# An antibody Fv against a Kre9/Knh1-like domain

The target is the yeast cell wall synthesis Kre9/Knh1-like N-terminal domain-containing protein from Agaricineae.

Target sequence: MRAAVALLAFASSAFAYTVTFPGQNQPWGDSGSNKLTWTKVSTDKQNFTVVLDNQSISGFTPQVLAALVDGASGSTDLNPPNPGWQDGSGYRINLVQDENNLSTIYAQSTQFDIKPSNGSSSTTSKKCDSFFFP

Starting Fv, numbered sequentially along each chain: VH: QVQLQQSAAELARPGASVKMSCKASGYTFTYFNMHWVKQRPGQGLEWIGYIAPDDDNTEYNQNFKDKTTLTADKSSSTAYMQLNSLTSEDSAVYYCARDSIQARGAYWGQGTLVTVSA VL: DIVLTQSPASLAVSLGQRATISCRASESVKYHGQSLLNWFQQTPGQPPKLLIYGASILKSGVPARFSGSGSGTDFSLNIHPMEEDDTAMYFCQQHKQYPFTFGGGTKLEIK

Computed backbone of the complex, before any changes:
Amino acid sequence: MRAAVALLAFASSAFAYTVTFPGQNQPWGDSGSNKLTWTKVSTDKQNFTVVLDNQSISGFTPQVLAALVDGASGSTDLNPPNPGWQDGSGYRINLVQDENNLSTIYAQSTQFDIKPSNGSSSTTSKKCDSFFFP
Amino acid sequence: QVQLQQSAAELARPGASVKMSCKASGYTFTYFNMHWVKQRPGQGLEWIGYIAPDDDNTEYNQNFKDKTTLTADKSSSTAYMQLNSLTSEDSAVYYCARDSIQARGAYWGQGTLVTVSA
Amino acid sequence: DIVLTQSPASLAVSLGQRATISCRASESVKYHGQSLLNWFQQTPGQPPKLLIYGASILKSGVPARFSGSGSGTDFSLNIHPMEEDDTAMYFCQQHKQYPFTFGGGTKLEIK
């Protein structure tokens, strides 16, 4: 019973790249780097280019965040584009073929927000962060 | 290839409602917003609004907010537009158009003609 | 609303000659250094077809005899040399802000 359920769940998702973060209810912060995570299957292309888009903001210009990302790594950190992350809703990450083929989308995140960073409250230079344990 | 196939022409009486469809193929339906555009004979194009098929979020031109309802069905890859309280001013061709990353409205359906007559 | 005014409303051009269509916006359509203005071609009984986006960028598959220019509020579509297949209506369209708006159109014909 348990093995059959696990196989069905995995088999139903096994056809392509899937963005696992960010997504709906899993926002990005508006300062510093943001993480992208994904899964792939063995038949997926080895590399992709990461594009930030927002089809809900009139006039938004898609932003190439990283090119030639290794699909096998499962995650990467992305630096903000110029002039930085802009707060808002309706953002999507596209995993595309290359910079010249932005419409060839291997995978897309669910729509997500970019919000004031919770990380900014956690970087309050604490001296008590010396709990390093070898 | 990307195709947007729209439903057949509608003939309706004043005061009635019509619901037209736009079936998408050749791409993942939830990846792109779907726009709707009105064109009356001998007149320009008017943007009606869009729907985001992945979360059903919509944006309307204020002129159409009380006239139109945009919906989408992910399982059939189909966007819908309903026109209510029809008048002769609603007689037009209505297009669906897929949003594009580089240019908004780059792929268009063939249009659905709506004729409102007494 | 941003009003787009096209001129002329109608234009007849001999084969091989240059056609120029202008579009003026009531306020700037520039966003972060890009002019968010498209040009569409529409033949009778057909949906609009995108020719130019970003004021000047030719869509893939569109012949090089089409070109766009301008920035901010004043834009032009240029067709040179004029060919038989270019007889159509032409529309400019802005997507800088909602509602998206279109120019009134220019009917282009062979003289």

All structures and binding effects here are computed predictions, not laboratory measurements.

## CDR-L1 and CDR-H1

Q: Is L to F at VL position 36 predicted to make the binder stickier?

A: No, less sticky than the reference, meaning the best design so far. L36 rests against target G59, and the larger ring also reaches F60. However, VH R104 loses its hydrogen bond to the target F60 backbone, and VL Y31 comes away from G59. The starting design remains the reference.

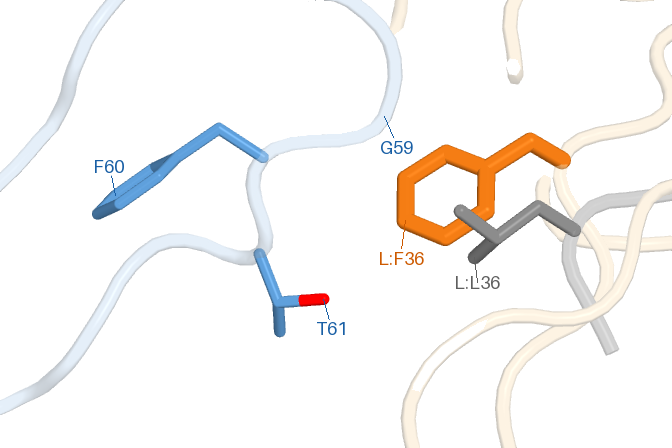
L to F at VL position 36 beside target G59, F60 and T61, with the old side chain gray, the new one orange and the target blue. Here and below, any dashes link polar atoms that lie close in one sampled model; a bond that most other predictions lack is treated as absent in the text.

Q: In which direction do Y to W at VH position 31 and D to P at VH position 99 push predicted binding?

A: Upward, and this design becomes the reference. Like tyrosine, W31 lies against target I105, A107 and Q108, with backbone hydrogen bonds to Q55, R92 and Q108. Position 99 still only grazes target Q55. VH D55 gains a hydrogen bond to target Q111 and VH Q102 meets target L102, while VH R104 loses its bond to the target N54 backbone. A broader ring or stiffer CDR-H3 could help, but the swaps cannot be separated here.

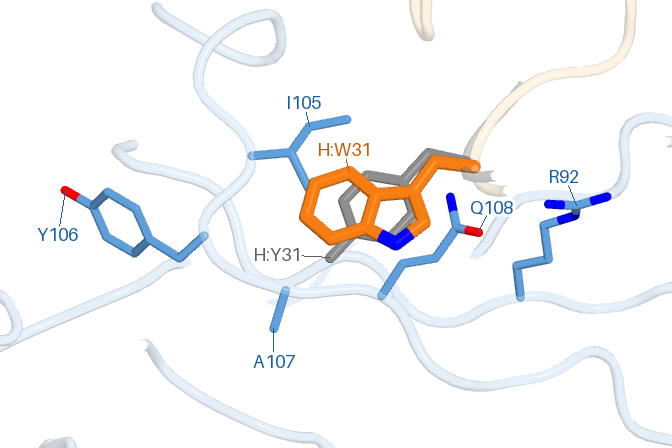
Y to W at VH position 31, near target R92, I105, A107 and Q108.

Q: Would you expect W to K at VH position 31, with Y to Q at VL position 31, to help engagement?

A: No, it should hinder engagement severely, and no reliable pose emerges. Two rings give way to flexible polar side chains, one at the target's I105 patch and one at G59 and F60. Either loss could matter.

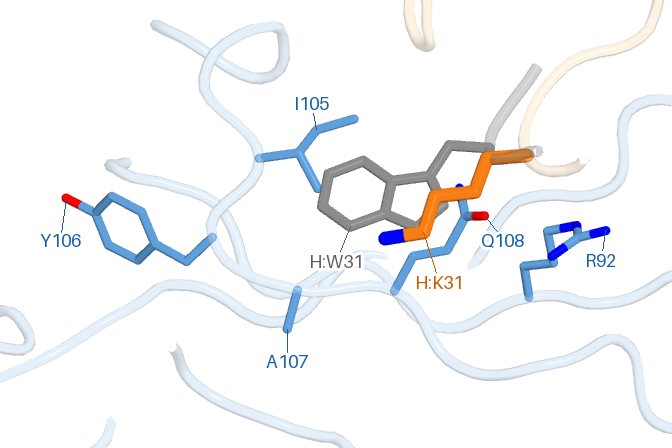
W to K at VH position 31, near target I105, A107 and Q108.

Q: With VH W31 and P99 in place, is L to F at VL position 36 predicted to make the binder stickier?

A: Yes, stickier, giving a new reference. F36 again covers target G59 and F60, and the same VH R104 and VL Y31 contacts disappear, so those losses alone cannot explain the earlier setback. This time VL Y98 gains packing against target S56, while VL Q97 loses a backbone bond to S58. The swap's value apparently depends on the surrounding design.

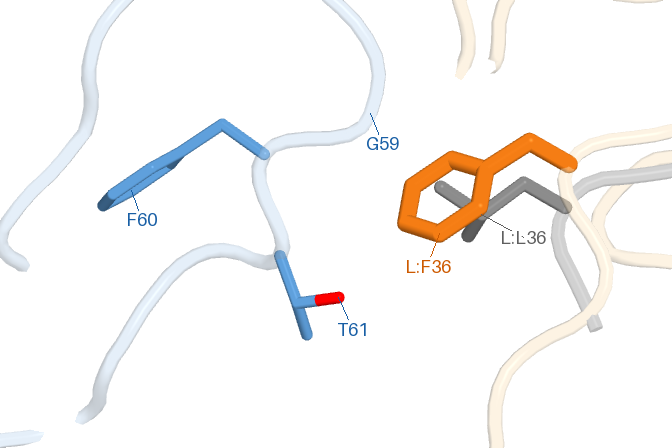
L to F at VL position 36, beside target G59, F60 and T61.

## CDR-H3 and the neighbouring loops

Q: Which way do R to K at VH position 104 and F to L at VL position 100 push predicted binding?

A: Downward. R104 forms a salt bridge with target D53 and a hydrogen bond to the N54 backbone, whereas lysine holds no lasting contact. VL position 100 only brushes target S58 either way. The pose shifts, and VL Y98 lets go of target S56. Charge alone may not replace arginine's branched hydrogen-bonding tip, though the VL swap could contribute.

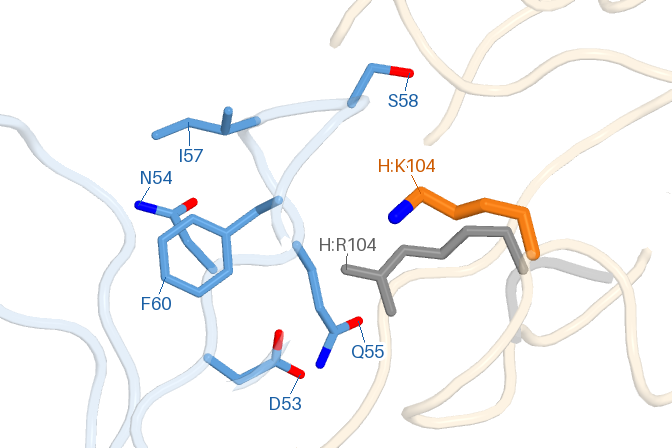
R to K at VH position 104, near target D53, N54 and F60.

Q: Should Y to N at VH position 50 and I to N at VH position 101 help engagement?

A: No, predicted engagement falls sharply, with no dependable placement. Y50 lay against target S56, and I101 nestled among P62, N94, L102 and I105. Polar asparagine plausibly suits that largely hydrophobic pocket poorly, but neither swap is tested alone.

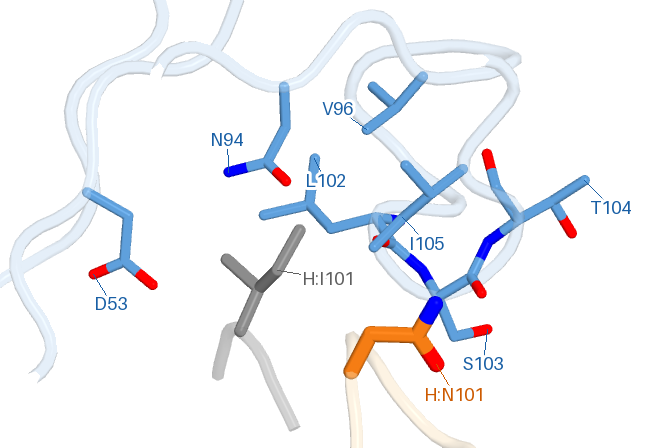
I to N at VH position 101, laid onto the earlier design's pose near target N94, L102 and I105.

Q: Do W to Y at VH position 31 and Q to E at VH position 102 make the modelled binder stickier?

A: No, less sticky. Both positions keep their partners, including target I105 for Y31 and target L102 for E102. VH I101 loses touch with target N94, and VL Y98 trades a hydrogen bond to target S56 for one to S58. This fits a preference for tryptophan without proving it.

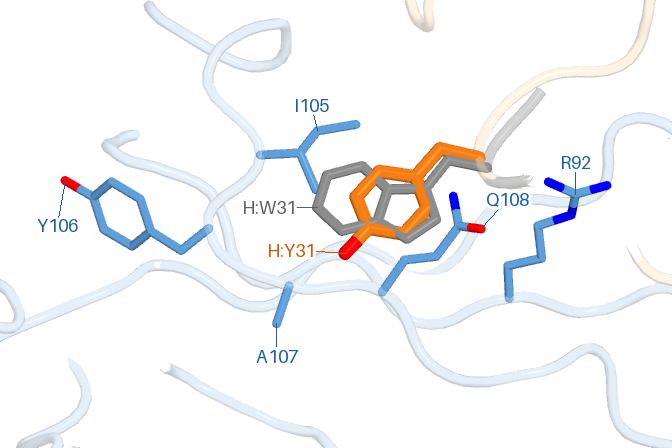
W to Y at VH position 31, near target I105, A107 and Q108.

## CDR-H2 and CDR-H1

Q: In which direction does N to R at VH position 57 push predicted binding?

A: Downward. Asparagine skims target S56, and arginine extends toward S89, G90 and Q111 without gripping them. VL Q34 gains a hydrogen bond to target T61, but VH I101 loses target N94 and VL F36 loses F60. The extra reach seems to cost packing elsewhere.

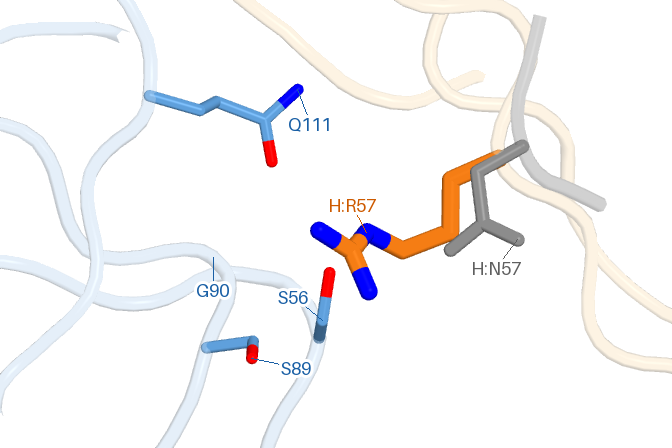
N to R at VH position 57, near target S56, S89, G90 and Q111.

Q: Would you expect A to L at VH position 52 and N to G at VH position 57 to help engagement?

A: No, they should hinder it greatly, and the complex cannot be modelled with confidence. A52 sat just beside target R92 and Q111, and N57 beside S56. Leucine might crowd that space, or glycine might loosen the loop.

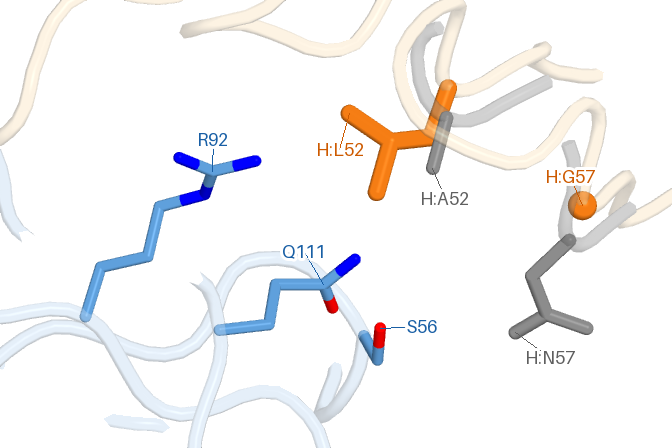
A to L at VH position 52 and N to G at VH position 57, near target S56, R92 and Q111.

Q: Is W to L at VH position 31 predicted to make the binder stickier?

A: No, far less sticky, with no trustworthy pose. This lone swap is informative because leucine is hydrophobic too. The surface formed by target I105, A107 and Q108 appears to need a broad, flat ring, which may also steady the backbone bonds made at this position.

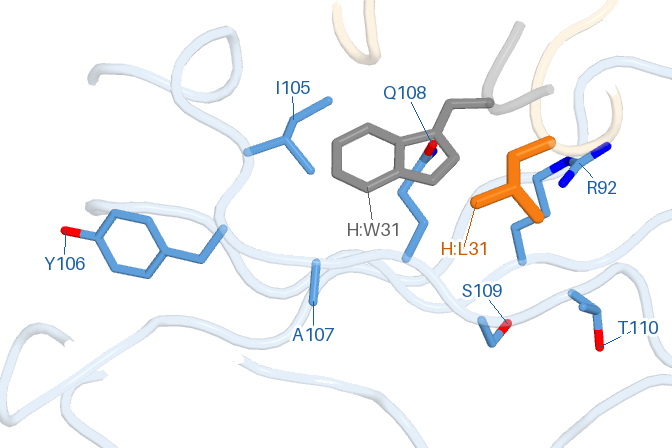
W to L at VH position 31, near target R92, I105, A107 and Q108.

## The pocket at target L102 and the loop around S58

Q: Which way does I to L at VH position 101 push predicted binding?

A: Nowhere; it stays put, as does the reference. Leucine keeps target N94, L102 and I105 and exchanges P62 for D53. The pocket seems to accept either branching pattern.

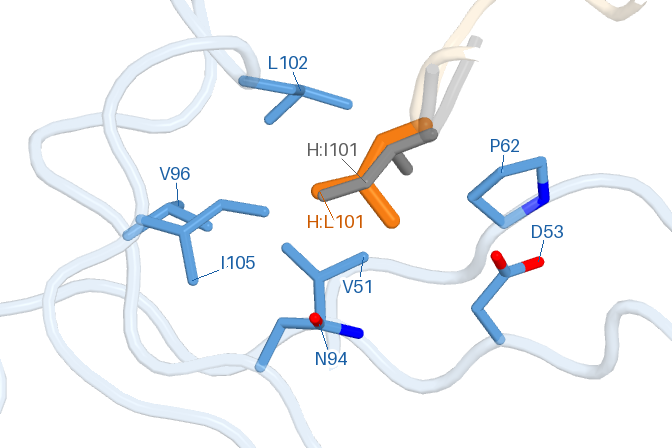
I to L at VH position 101, among target D53, P62, N94, L102 and I105.

Q: Should T to R at VH position 28 and N to D at VH position 57 help engagement?

A: No, they are expected to hinder it. T28 had no stable partner, and arginine merely grazes target S13. D57, like asparagine, only skims target S56. Neither new charge forms a salt bridge, and VL K96 loses its backbone bond to target G59.

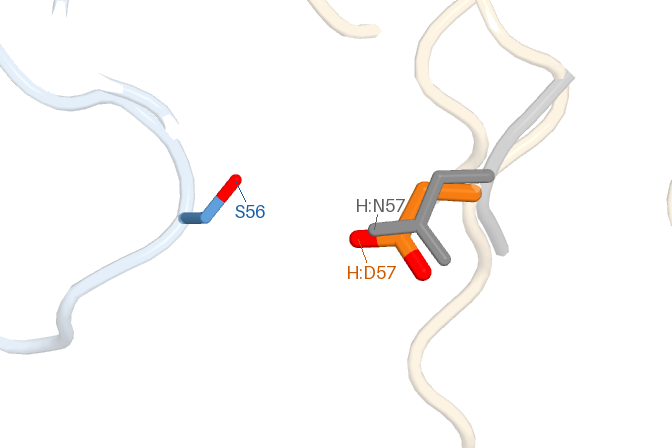
N to D at VH position 57, beside target S56.

Q: Do I to L at VH position 101, Q to E at VH position 102 and Y to K at VL position 31 make the modelled binder stickier?

A: Yes, stickier, and all three enter the reference. L101 again exchanges target P62 for D53, and E102 still rests on target L102. Where VL Y31 only brushed target G59, lysine lies against it and hydrogen-bonds to the S58 backbone. That bond is a plausible source of the gain, since leucine alone was neutral, but E102 may contribute.

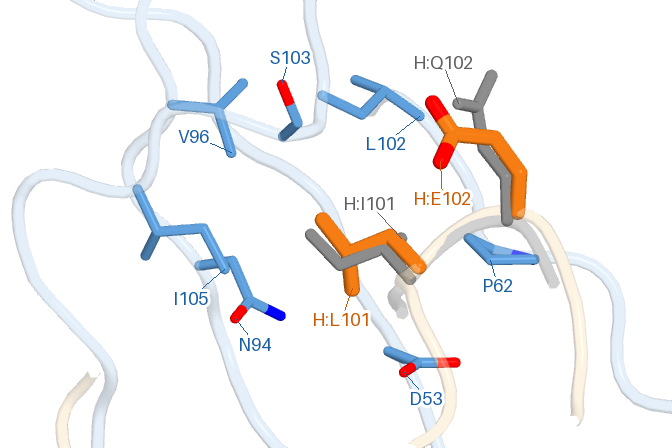
I to L at VH position 101 and Q to E at VH position 102, near target D53, N94, L102 and I105.

Q: In which direction does Y to D at VH position 50 push predicted binding?

A: Neither way, so the swap is not kept. Tyrosine here only skims target Q55 and S56, and aspartate only Q55. VL F100 gains packing on target S58 as VL Y98 loses it on S56. This ring seems dispensable, which suggests that position 101 drove the double asparagine design's decline.

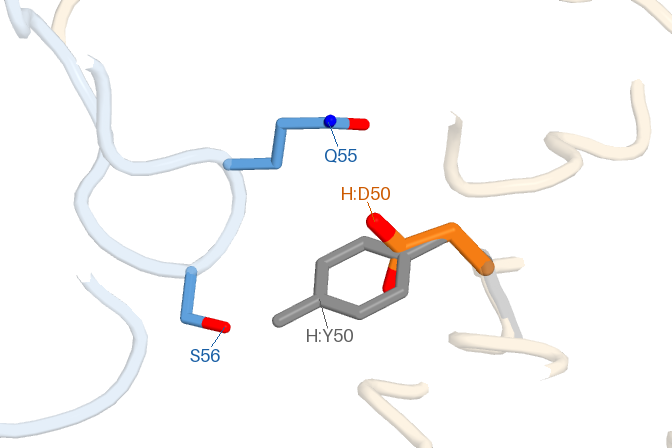
Y to D at VH position 50, near target Q55 and S56.

Q: Would you expect L to I at VH position 101 and Q to K at VL position 97 to help engagement?

A: No, engagement seems unaffected, and the reference stands. Isoleucine returns from target D53 to P62, while VL position 97 hardly reaches target S58 with either side chain.

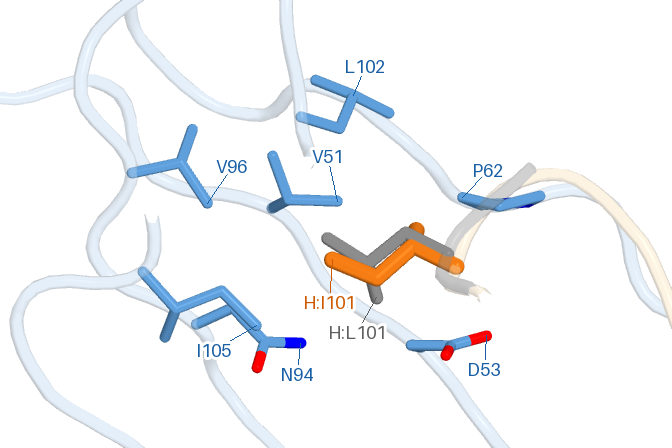
L to I at VH position 101, among target D53, P62, N94, L102 and I105.

Q: Are T to V at VH position 30, W to M at VH position 31 and Y to T at VL position 98 predicted to make the binder stickier?

A: No, much less sticky, and the pose becomes uncertain. T30's backbone bonded to target R92, W31 covered the I105 patch, and Y98 lay across target S56 and S58, hydrogen-bonding to the S56 backbone. Losing W31's ring fits the earlier declines, though the other swaps may share responsibility.

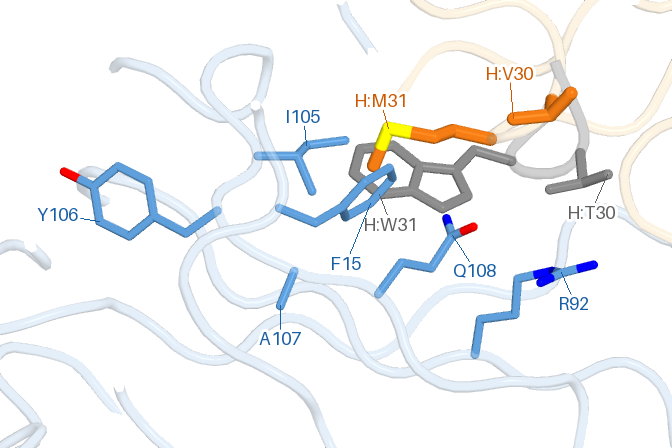
T to V at VH position 30 and W to M at VH position 31, near target R92, I105, A107 and Q108.

## The whole interface

The best design carries VH W31, P99, L101 and E102 with VL K31 and F36. It is predicted to bind far better than the start, with a confidently modelled interface.

Final sequence: VH: QVQLQQSAAELARPGASVKMSCKASGYTFTWFNMHWVKQRPGQGLEWIGYIAPDDDNTEYNQNFKDKTTLTADKSSSTAYMQLNSLTSEDSAVYYCARPSLEARGAYWGQGTLVTVSA VL: DIVLTQSPASLAVSLGQRATISCRASESVKKHGQSFLNWFQQTPGQPPKLLIYGASILKSGVPARFSGSGSGTDFSLNIHPMEEDDTAMYFCQQHKQYPFTFGGGTKLEIK

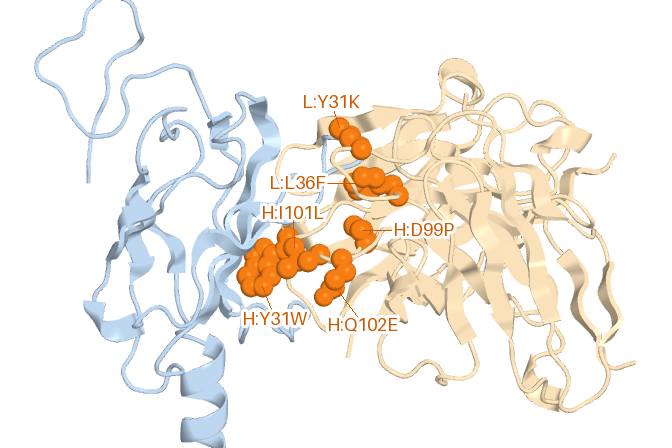
The final complex, with the target pale blue, the binder pale orange and side chains that differ from the start as orange spheres.

The predictions favor an aromatic ring at VH position 31, probably tryptophan, over target I105, A107 and Q108. They also favor a branched hydrophobe, leucine or isoleucine, at VH position 101 against target L102 and I105. Between these sites, polar VH N33 and acidic D54 and D55 engage target Q55, R92 and Q111.

The target loop from S56 to F60 is held by VL K31, the rings of VL F36 and Y98, and the backbone of VL H95 and K96. F36 helps only in the design that already has VH W31 and P99.

The predictions argue against non-aromatic residues at VH position 31 and, less directly, against a polar residue at VH 101, bulk at VH 52 or charge at VH 57. They also lean toward keeping VH R104, although its salt bridge is not among the final design's contacts.